# Antibody Fv mutants against a recombinase domain-containing protein

The target was a recombinase domain-containing protein from Enterobacteriaceae, possibly a single domain of it.

Target sequence: MSNLNFPSGSLAEARANAREKYYNKMRPIVESLLEFGYGETAMANVLNNKGLFTSHGKEFNVGTVKHLLKMLGYKD

Starting Fv, numbered sequentially along each chain: VH: QVQLQESGPGLVKPSETLSLTCTVSGFSVSDLIIHWVRQAPGKGLEWLGVINGDGLTKYNTPFTSRLTISVDTSKNQFSLKLSSVTAADTAVYYCARFGFSEPGHWGQGTLVTVSS VL: EIVLTQSPDFQSVTPKEKVTITCRASQSVDRLLHWYQQKPDQSPKLLIKHASTLASGIPSRFSGSGSGTDFTLTINSLEAEDAATYYCQQLNQSPMTFGQGTKLEIK

The two are predicted to dock like this:
Amino acid sequence: MSNLNFPSGSLAEARANAREKYYNKMRPIVESLLEFGYGETAMANVLNNKGLFTSHGKEFNVGTVKHLLKMLGYKD
Amino acid sequence: QVQLQESGPGLVKPSETLSLTCTVSGFSVSDLIIHWVRQAPGKGLEWLGVINGDGLTKYNTPFTSRLTISVDTSKNQFSLKLSSVTAADTAVYYCARFGFSEPGHWGQGTLVTVSS
Amino acid sequence: EIVLTQSPDFQSVTPKEKVTITCRASQSVDRLLHWYQQKPDQSPKLLIKHASTLASGIPSRFSGSGSGTDFTLTINSLEAEDAATYYCQQLNQSPMTFGQGTKLEIK
């Protein structure tokens, strides 16, 4: 019987890769919404209606849309 | 790689309807968001409106009663109609992509003159 | 509606000088501001996207900075071909408005 252990750096790398993959998936979707001119409330509604979730698996609200825009580099 | 080409009548009489097309090559119009912008001679740029591939539109407030932007997927074209034109509508009209994740692409523009 | 006010409206400049053009928004547009160059009888050309990202194929003498309400386009060492009109554009909300333009001439 064997257990596979992930070194601390390996786990941190796996989390970083998953986060990068999430934001790369979301970027083109968000950019389309921004280019069309959706506000943050409307953007949350559209993302939820598309069945998309935050990086933590939750529905979007204005606050999490603002966070997403900040992480993508569009907001301070 | 993406090409946007405006075409239209050149001359339109006052009170008539100005009609333009933006022909797209290199992409399907259903994948695009296109803006219409105009520029009166010697003046700055004026945003008219936007359309997505599903045909959803937003118009600049002064134009909401006169402006129609549409998409025709079978011809791979966007269209603009502006009704009840006056000399104030004389401008070069552009269709454009604003380049959020890609370089922006503007068509070369088409001049429309409103004159008796 | 967000109003963008550029300064100056017009500037006569000497080659190799540093040129600074400002754009002030009537309310925050975060980093959603583009800069365009337009030469006579040509369509606008994207220079800077999202306040500070150089567009593809644009010379490195062009740069942008700012966030919120105050933005700057800089031409570090002006070349003769940079004579043009420059526009800022906000993309934070509809209607997506433009600044009134800044005309640069070579003198």

All structures and binding changes came from a structure prediction model and its scoring of the interface, not from laboratory measurements.

1. Heavy I51->R + heavy K58->L gave a poorer predicted binder than the starting Fv, which remained the baseline. Heavy I51 had only grazed target F36, while heavy K58 had rested against that ring and hydrogen-bonded to the backbone of target G37. The mutant could not be placed reliably on the target, so its contacts were unknown, and neither mutation could be singled out.

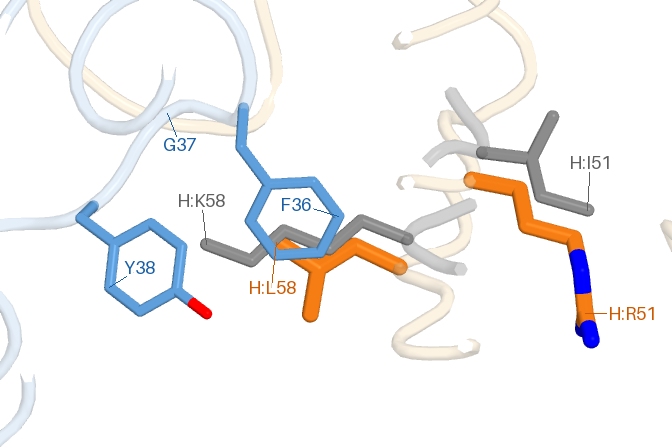
Heavy I51->R + heavy K58->L beside target F36, G37 and Y38, with old side chains in gray, new ones in orange and target residues in blue. Throughout, dashed lines are the polar contacts of just the one model drawn; the discussion ignores those that don't recur across predictions.

2. Heavy F100->R reduced predicted binding and was dropped. The phenylalanine, in CDR-H3, had lain across E31, L34 and E35 on a target helix. No dependable binding pose emerged with arginine. Although acidic residues were nearby, its charged tip was probably a poor substitute for a nonpolar surface over target L34.

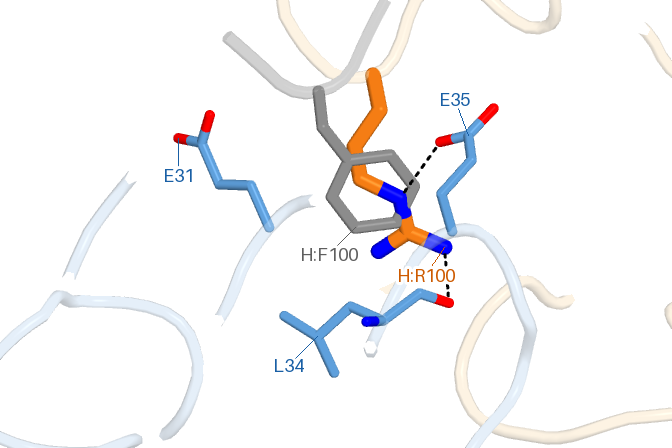
Heavy F100->R with target E31, L34 and E35.

3. With heavy L56->E, predicted affinity increased, and the mutant became the baseline. The glutamate kept the leucine's contact with target F36 and added a hydrogen bond to target Y38, while heavy K58 lost its bond to the target G37 backbone. Glutamate plausibly suited this CDR-H2 site because its carbon stem can lie against one aromatic ring while its carboxylate accepts a bond from a tyrosine hydroxyl.

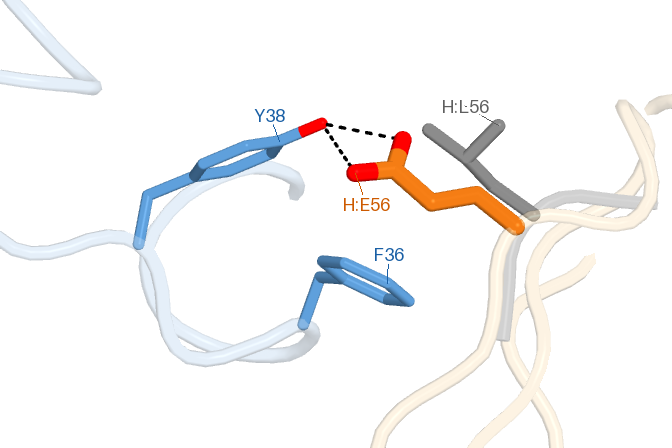
Heavy L56->E next to target F36 and Y38.

4. Light D30->G was superior by the score and was carried forward. The aspartate, in CDR-L1, had leaned on target K75 and formed a salt bridge with it, but also sat near the negative charge of target D76. Glycine only brushed target Y74 and K75, and the backbone of heavy F98 lost its hydrogen bond to target E35. Removing the side chain may have eased crowding or loop strain as well as charge repulsion, enough to outweigh the lost salt bridge.

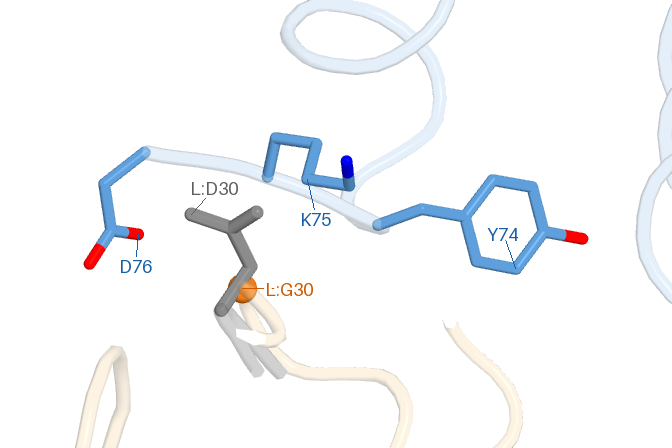
Light D30->G near target Y74, K75 and D76.

5. Heavy F98->R decreased predicted affinity, so the baseline stood. The phenylalanine had made only marginal contact with target E35, whereas the arginine hydrogen-bonded to it through its own backbone. That added bond did not explain the decline. A charge at the base of CDR-H3 may have been harder for the antibody itself to accommodate.

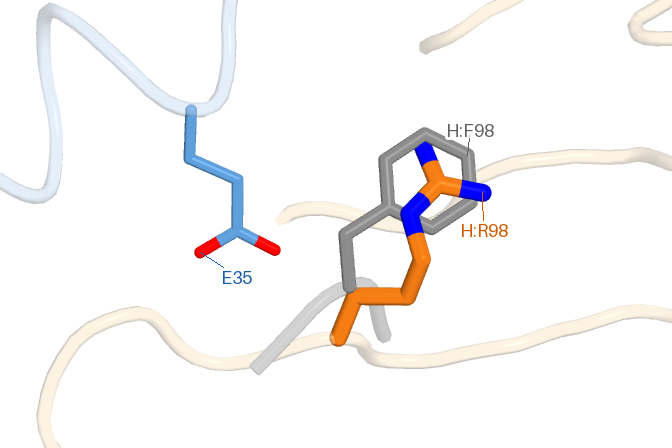
Heavy F98->R with target E35.

6. The mutant heavy I33->F + light S94->L was inferior by the score and was not kept. Heavy F33 met target S32, E35 and F36, as the isoleucine had, and light L94 pressed on target F36 and G37, which the serine had hardly reached. Heavy H35 shifted its hydrogen bond from the backbone of target E35 to the side chain, and heavy E56 lost its bond to target Y38. The extra bulk may have disturbed these neighbors, though the two mutations could not be judged separately.

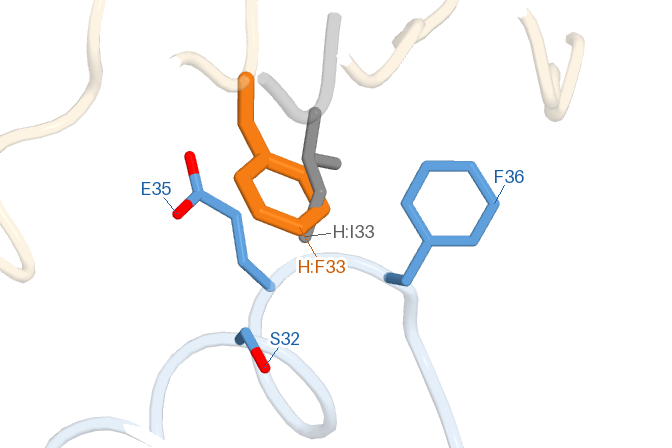
Heavy I33->F against target S32, E35 and F36.

7. After heavy G99->N, predicted binding was reduced, and glycine was retained. The glycine had made no consistent contact with the target, while the asparagine gained a backbone hydrogen bond to target E35. The contacts gave no reason for the loss. One possibility was that CDR-H3 depended on glycine's small size or backbone freedom.

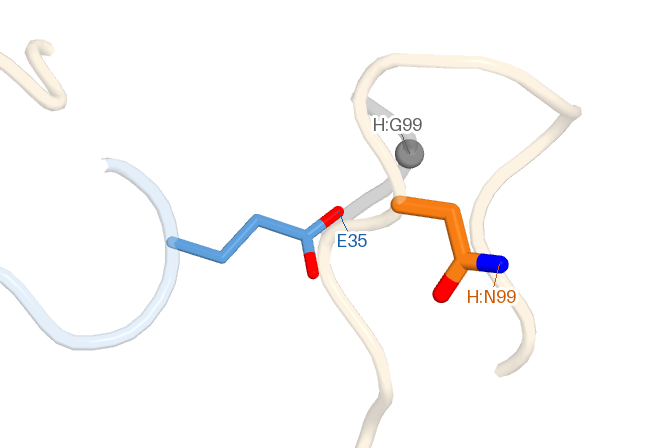
Heavy G99->N beside target E35.

8. Heavy K58->F + light H50->V produced a better predicted binder, and both mutations entered the baseline. Heavy F58 touched target F36 more lightly than the lysine had, and light V50 sat against target Y74 like the histidine before it. The new contacts appeared elsewhere: heavy F100 reached target Y74, and light S94 formed a hydrogen bond to the backbone of target F36 and a backbone-to-backbone bond with target G37. The pair may have let the Fv settle more closely, but neither mutation could be credited alone.

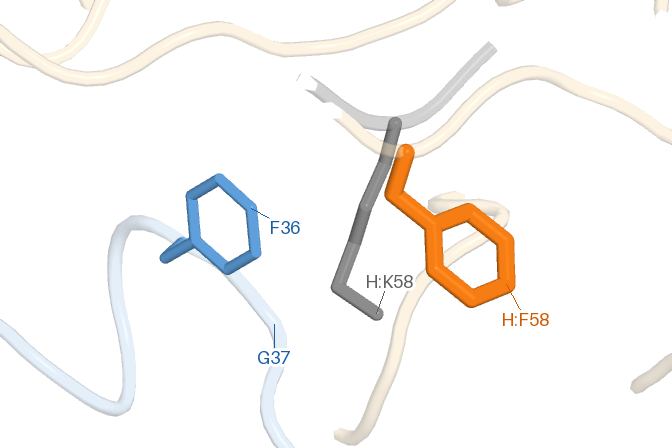
Heavy K58->F with target F36 and G37.

9. Heavy F58->M left predicted binding essentially unchanged, and the baseline kept phenylalanine. Methionine made fuller contact with target F36 and also reached G37, but light S94 lost its hydrogen bonds to the backbone of those same residues. Closer packing and lost polar contacts may have roughly cancelled.

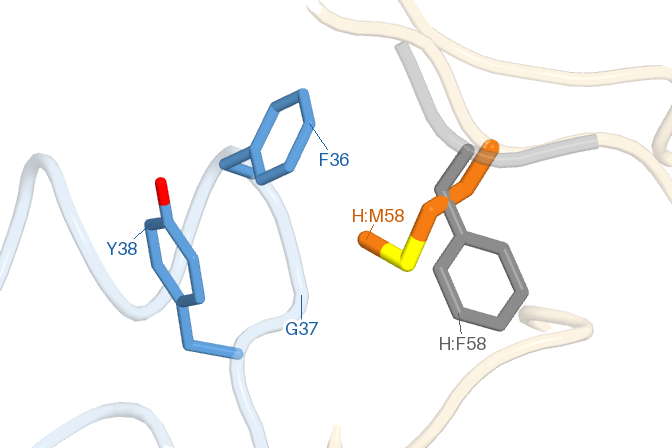
Heavy F58->M near target F36, G37 and Y38.

10. Heavy T57->W was about equal to the baseline by the score and was not adopted. Threonine and tryptophan both merely skimmed target F36. The side chain probably pointed away from the interface, where a large ring would have little to add.

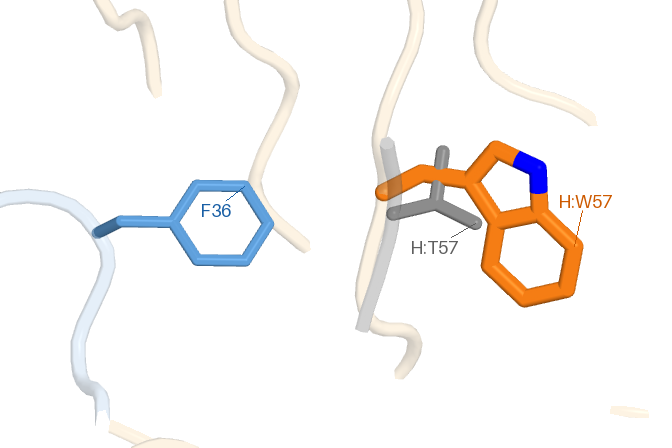
Heavy T57->W with target F36.

11. With heavy V50->M + heavy G99->Y, predicted affinity decreased sharply, and the mutant was discarded. In the baseline, heavy V50 lay against target F36 and heavy G99 just reached target E35. The prediction gave no trustworthy arrangement for the mutant complex. Both mutations added bulk near the middle of the site, so crowding by either or both was plausible.

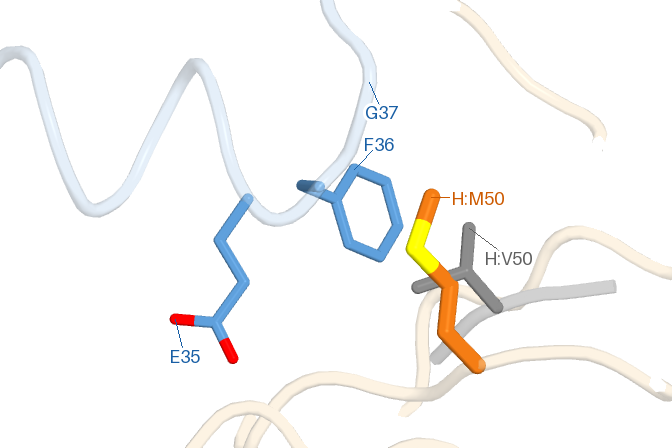
Heavy V50->M beside target E35, F36 and G37.

12. Heavy V50->F + heavy N52->L made a far poorer predicted binder, leaving the baseline as it was. Both original CDR-H2 residues had been in contact with target F36, and the mutant's position on the target was too uncertain to assign new contacts. A larger residue at heavy 50 may have filled the space that the target ring needed. The effect of losing the polar amide at heavy 52 could not be separated from this.

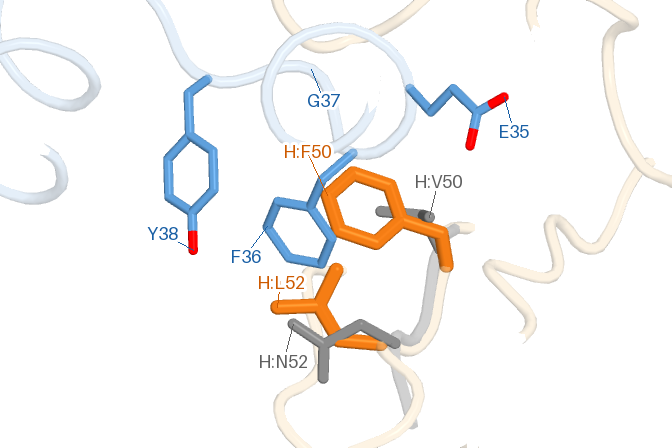
Heavy V50->F + heavy N52->L, overlaid on the baseline pose, with target E35, F36, G37 and Y38.

13. Heavy F100->M + light R31->Y improved predicted binding and became the new baseline. Heavy M100 kept the contacts with target L34, E35 and Y74, gave up the one with E31, and added a backbone hydrogen bond to E35. Light Y31 preserved the arginine's packing and backbone-to-backbone bond with target Y74, extended along K75 and D76, and hydrogen-bonded to D76. Heavy H35 also gained a bond to the side chain of target E35, while heavy S101 exchanged its hydrogen bond to target E31 for simple packing. The flexible methionine may have fitted the helix more closely, and the tyrosine may have covered the target's terminal loop better, but their shares were unresolved.

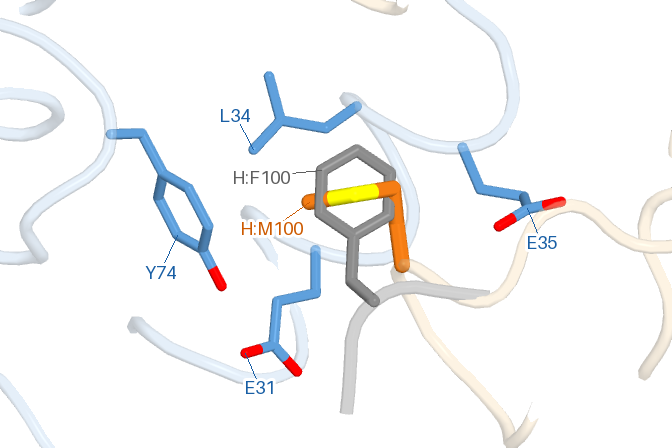
Heavy F100->M among target E31, L34, E35 and Y74.

14. Heavy V50->F on its own was far inferior by the score and was set aside. Valine had sat against target F36, and with phenylalanine the complex again had no well-defined pose. This mutation was thus enough for a large loss without heavy N52->L. The result supported the inference that heavy 50 had room for only a compact side chain, as the methionine-containing mutant had also suggested.

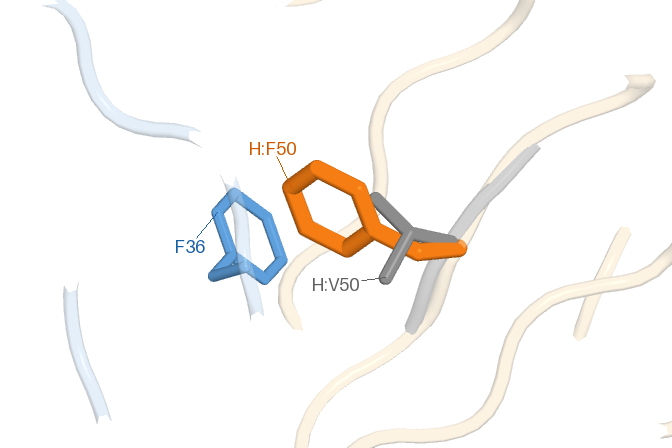
Heavy V50->F, overlaid on the baseline pose, with target F36.

15. Light G30->V greatly reduced predicted binding, so glycine stayed. Valine pressed on target Y74, where glycine had only brushed Y74 and K75, and contacts shifted across the interface. Target E35 lost its packing against heavy I33, its side-chain hydrogen bond with heavy H35 and its bond with the heavy M100 backbone. New contacts joined heavy M100 to target E31, heavy S101 to target P28 and light M96 to target E35. The branched side chain seemed to have displaced the target at the expense of the bonds around E35.

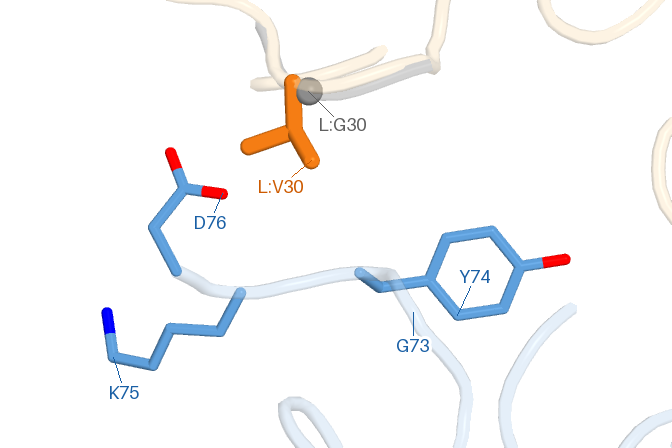
Light G30->V with target G73, Y74, K75 and D76, the baseline Fv overlaid on the mutant's pose.

16. For heavy F98->L + light G30->S, predicted affinity decreased steeply, and neither mutation was kept. Heavy F98 had by then regained its backbone hydrogen bond to target E35, whereas leucine scarcely met that residue. Light S30 lay against target K75 more fully than glycine had. Heavy M100 gained contact with target E31 but lost its backbone bond to target E35, heavy H35 lost its bond to the E35 side chain, and heavy E56 no longer packed against target Y38. The resemblance to light G30->V suggested that even a small side chain at light 30 shifted the target, though heavy F98->L may also have contributed.

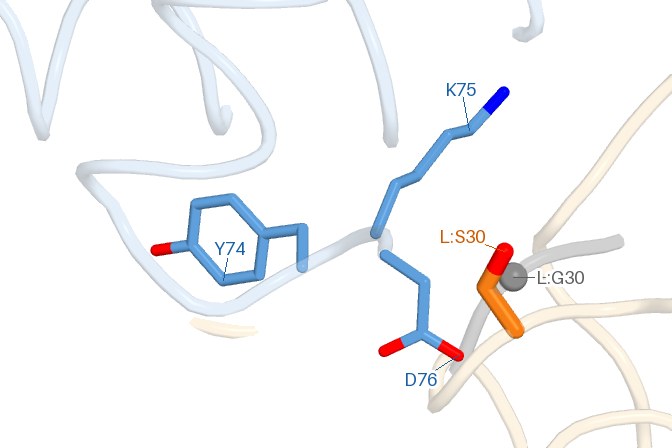
Light G30->S near target Y74, K75 and D76.

The best design overall was mutant 13, a far better predicted binder than the starting Fv, with a confidently modelled interface. It carried heavy L56->E + heavy K58->F + heavy F100->M + light D30->G + light R31->Y + light H50->V.

Final sequence: VH: QVQLQESGPGLVKPSETLSLTCTVSGFSVSDLIIHWVRQAPGKGLEWLGVINGDGETFYNTPFTSRLTISVDTSKNQFSLKLSSVTAADTAVYYCARFGMSEPGHWGQGTLVTVSS VL: EIVLTQSPDFQSVTPKEKVTITCRASQSVGYLLHWYQQKPDQSPKLLIKVASTLASGIPSRFSGSGSGTDFTLTINSLEAEDAATYYCQQLNQSPMTFGQGTKLEIK

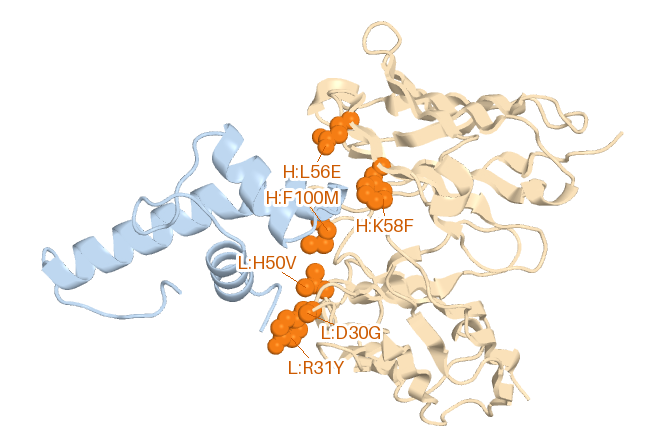
The whole final complex, with the target in pale blue, the Fv in pale orange and side chains that differ from the start as orange spheres.

The predictions favored a binder that enclosed target E35 and F36 at the end of their helix. Around F36, this meant compact side chains at heavy I33, V50 and N52, with the clearest evidence for valine at heavy 50. Target E35 was held by hydrogen bonds from heavy H35 and the backbone of heavy F98, G99 and M100. Heavy 100 was best served by a nonpolar side chain spanning target L34 and Y74, and heavy 56 by a glutamate able to bond with target Y38. Heavy 58 accepted phenylalanine or methionine about equally, while the small, polar light S94 bonded to the backbone of target F36 and G37.

Along target Y74 to D76, the favored arrangement had glycine at light 30 and nonpolar light L32 and V50 against Y74. Light Y31 lay along this loop, light N92 bonded to target K75, and light S67 bonded to target D76. Light Y31 and V50, like heavy F58 and M100, were introduced only in pairs, so their individual value was uncertain.

The predictions disfavored added bulk at heavy 50, arginine at heavy 98 or 100, and the side chains tried in place of glycine at heavy 99 and light 30. An extra local contact was no guarantee of better predicted binding, particularly when hydrogen bonds elsewhere in the interface were lost.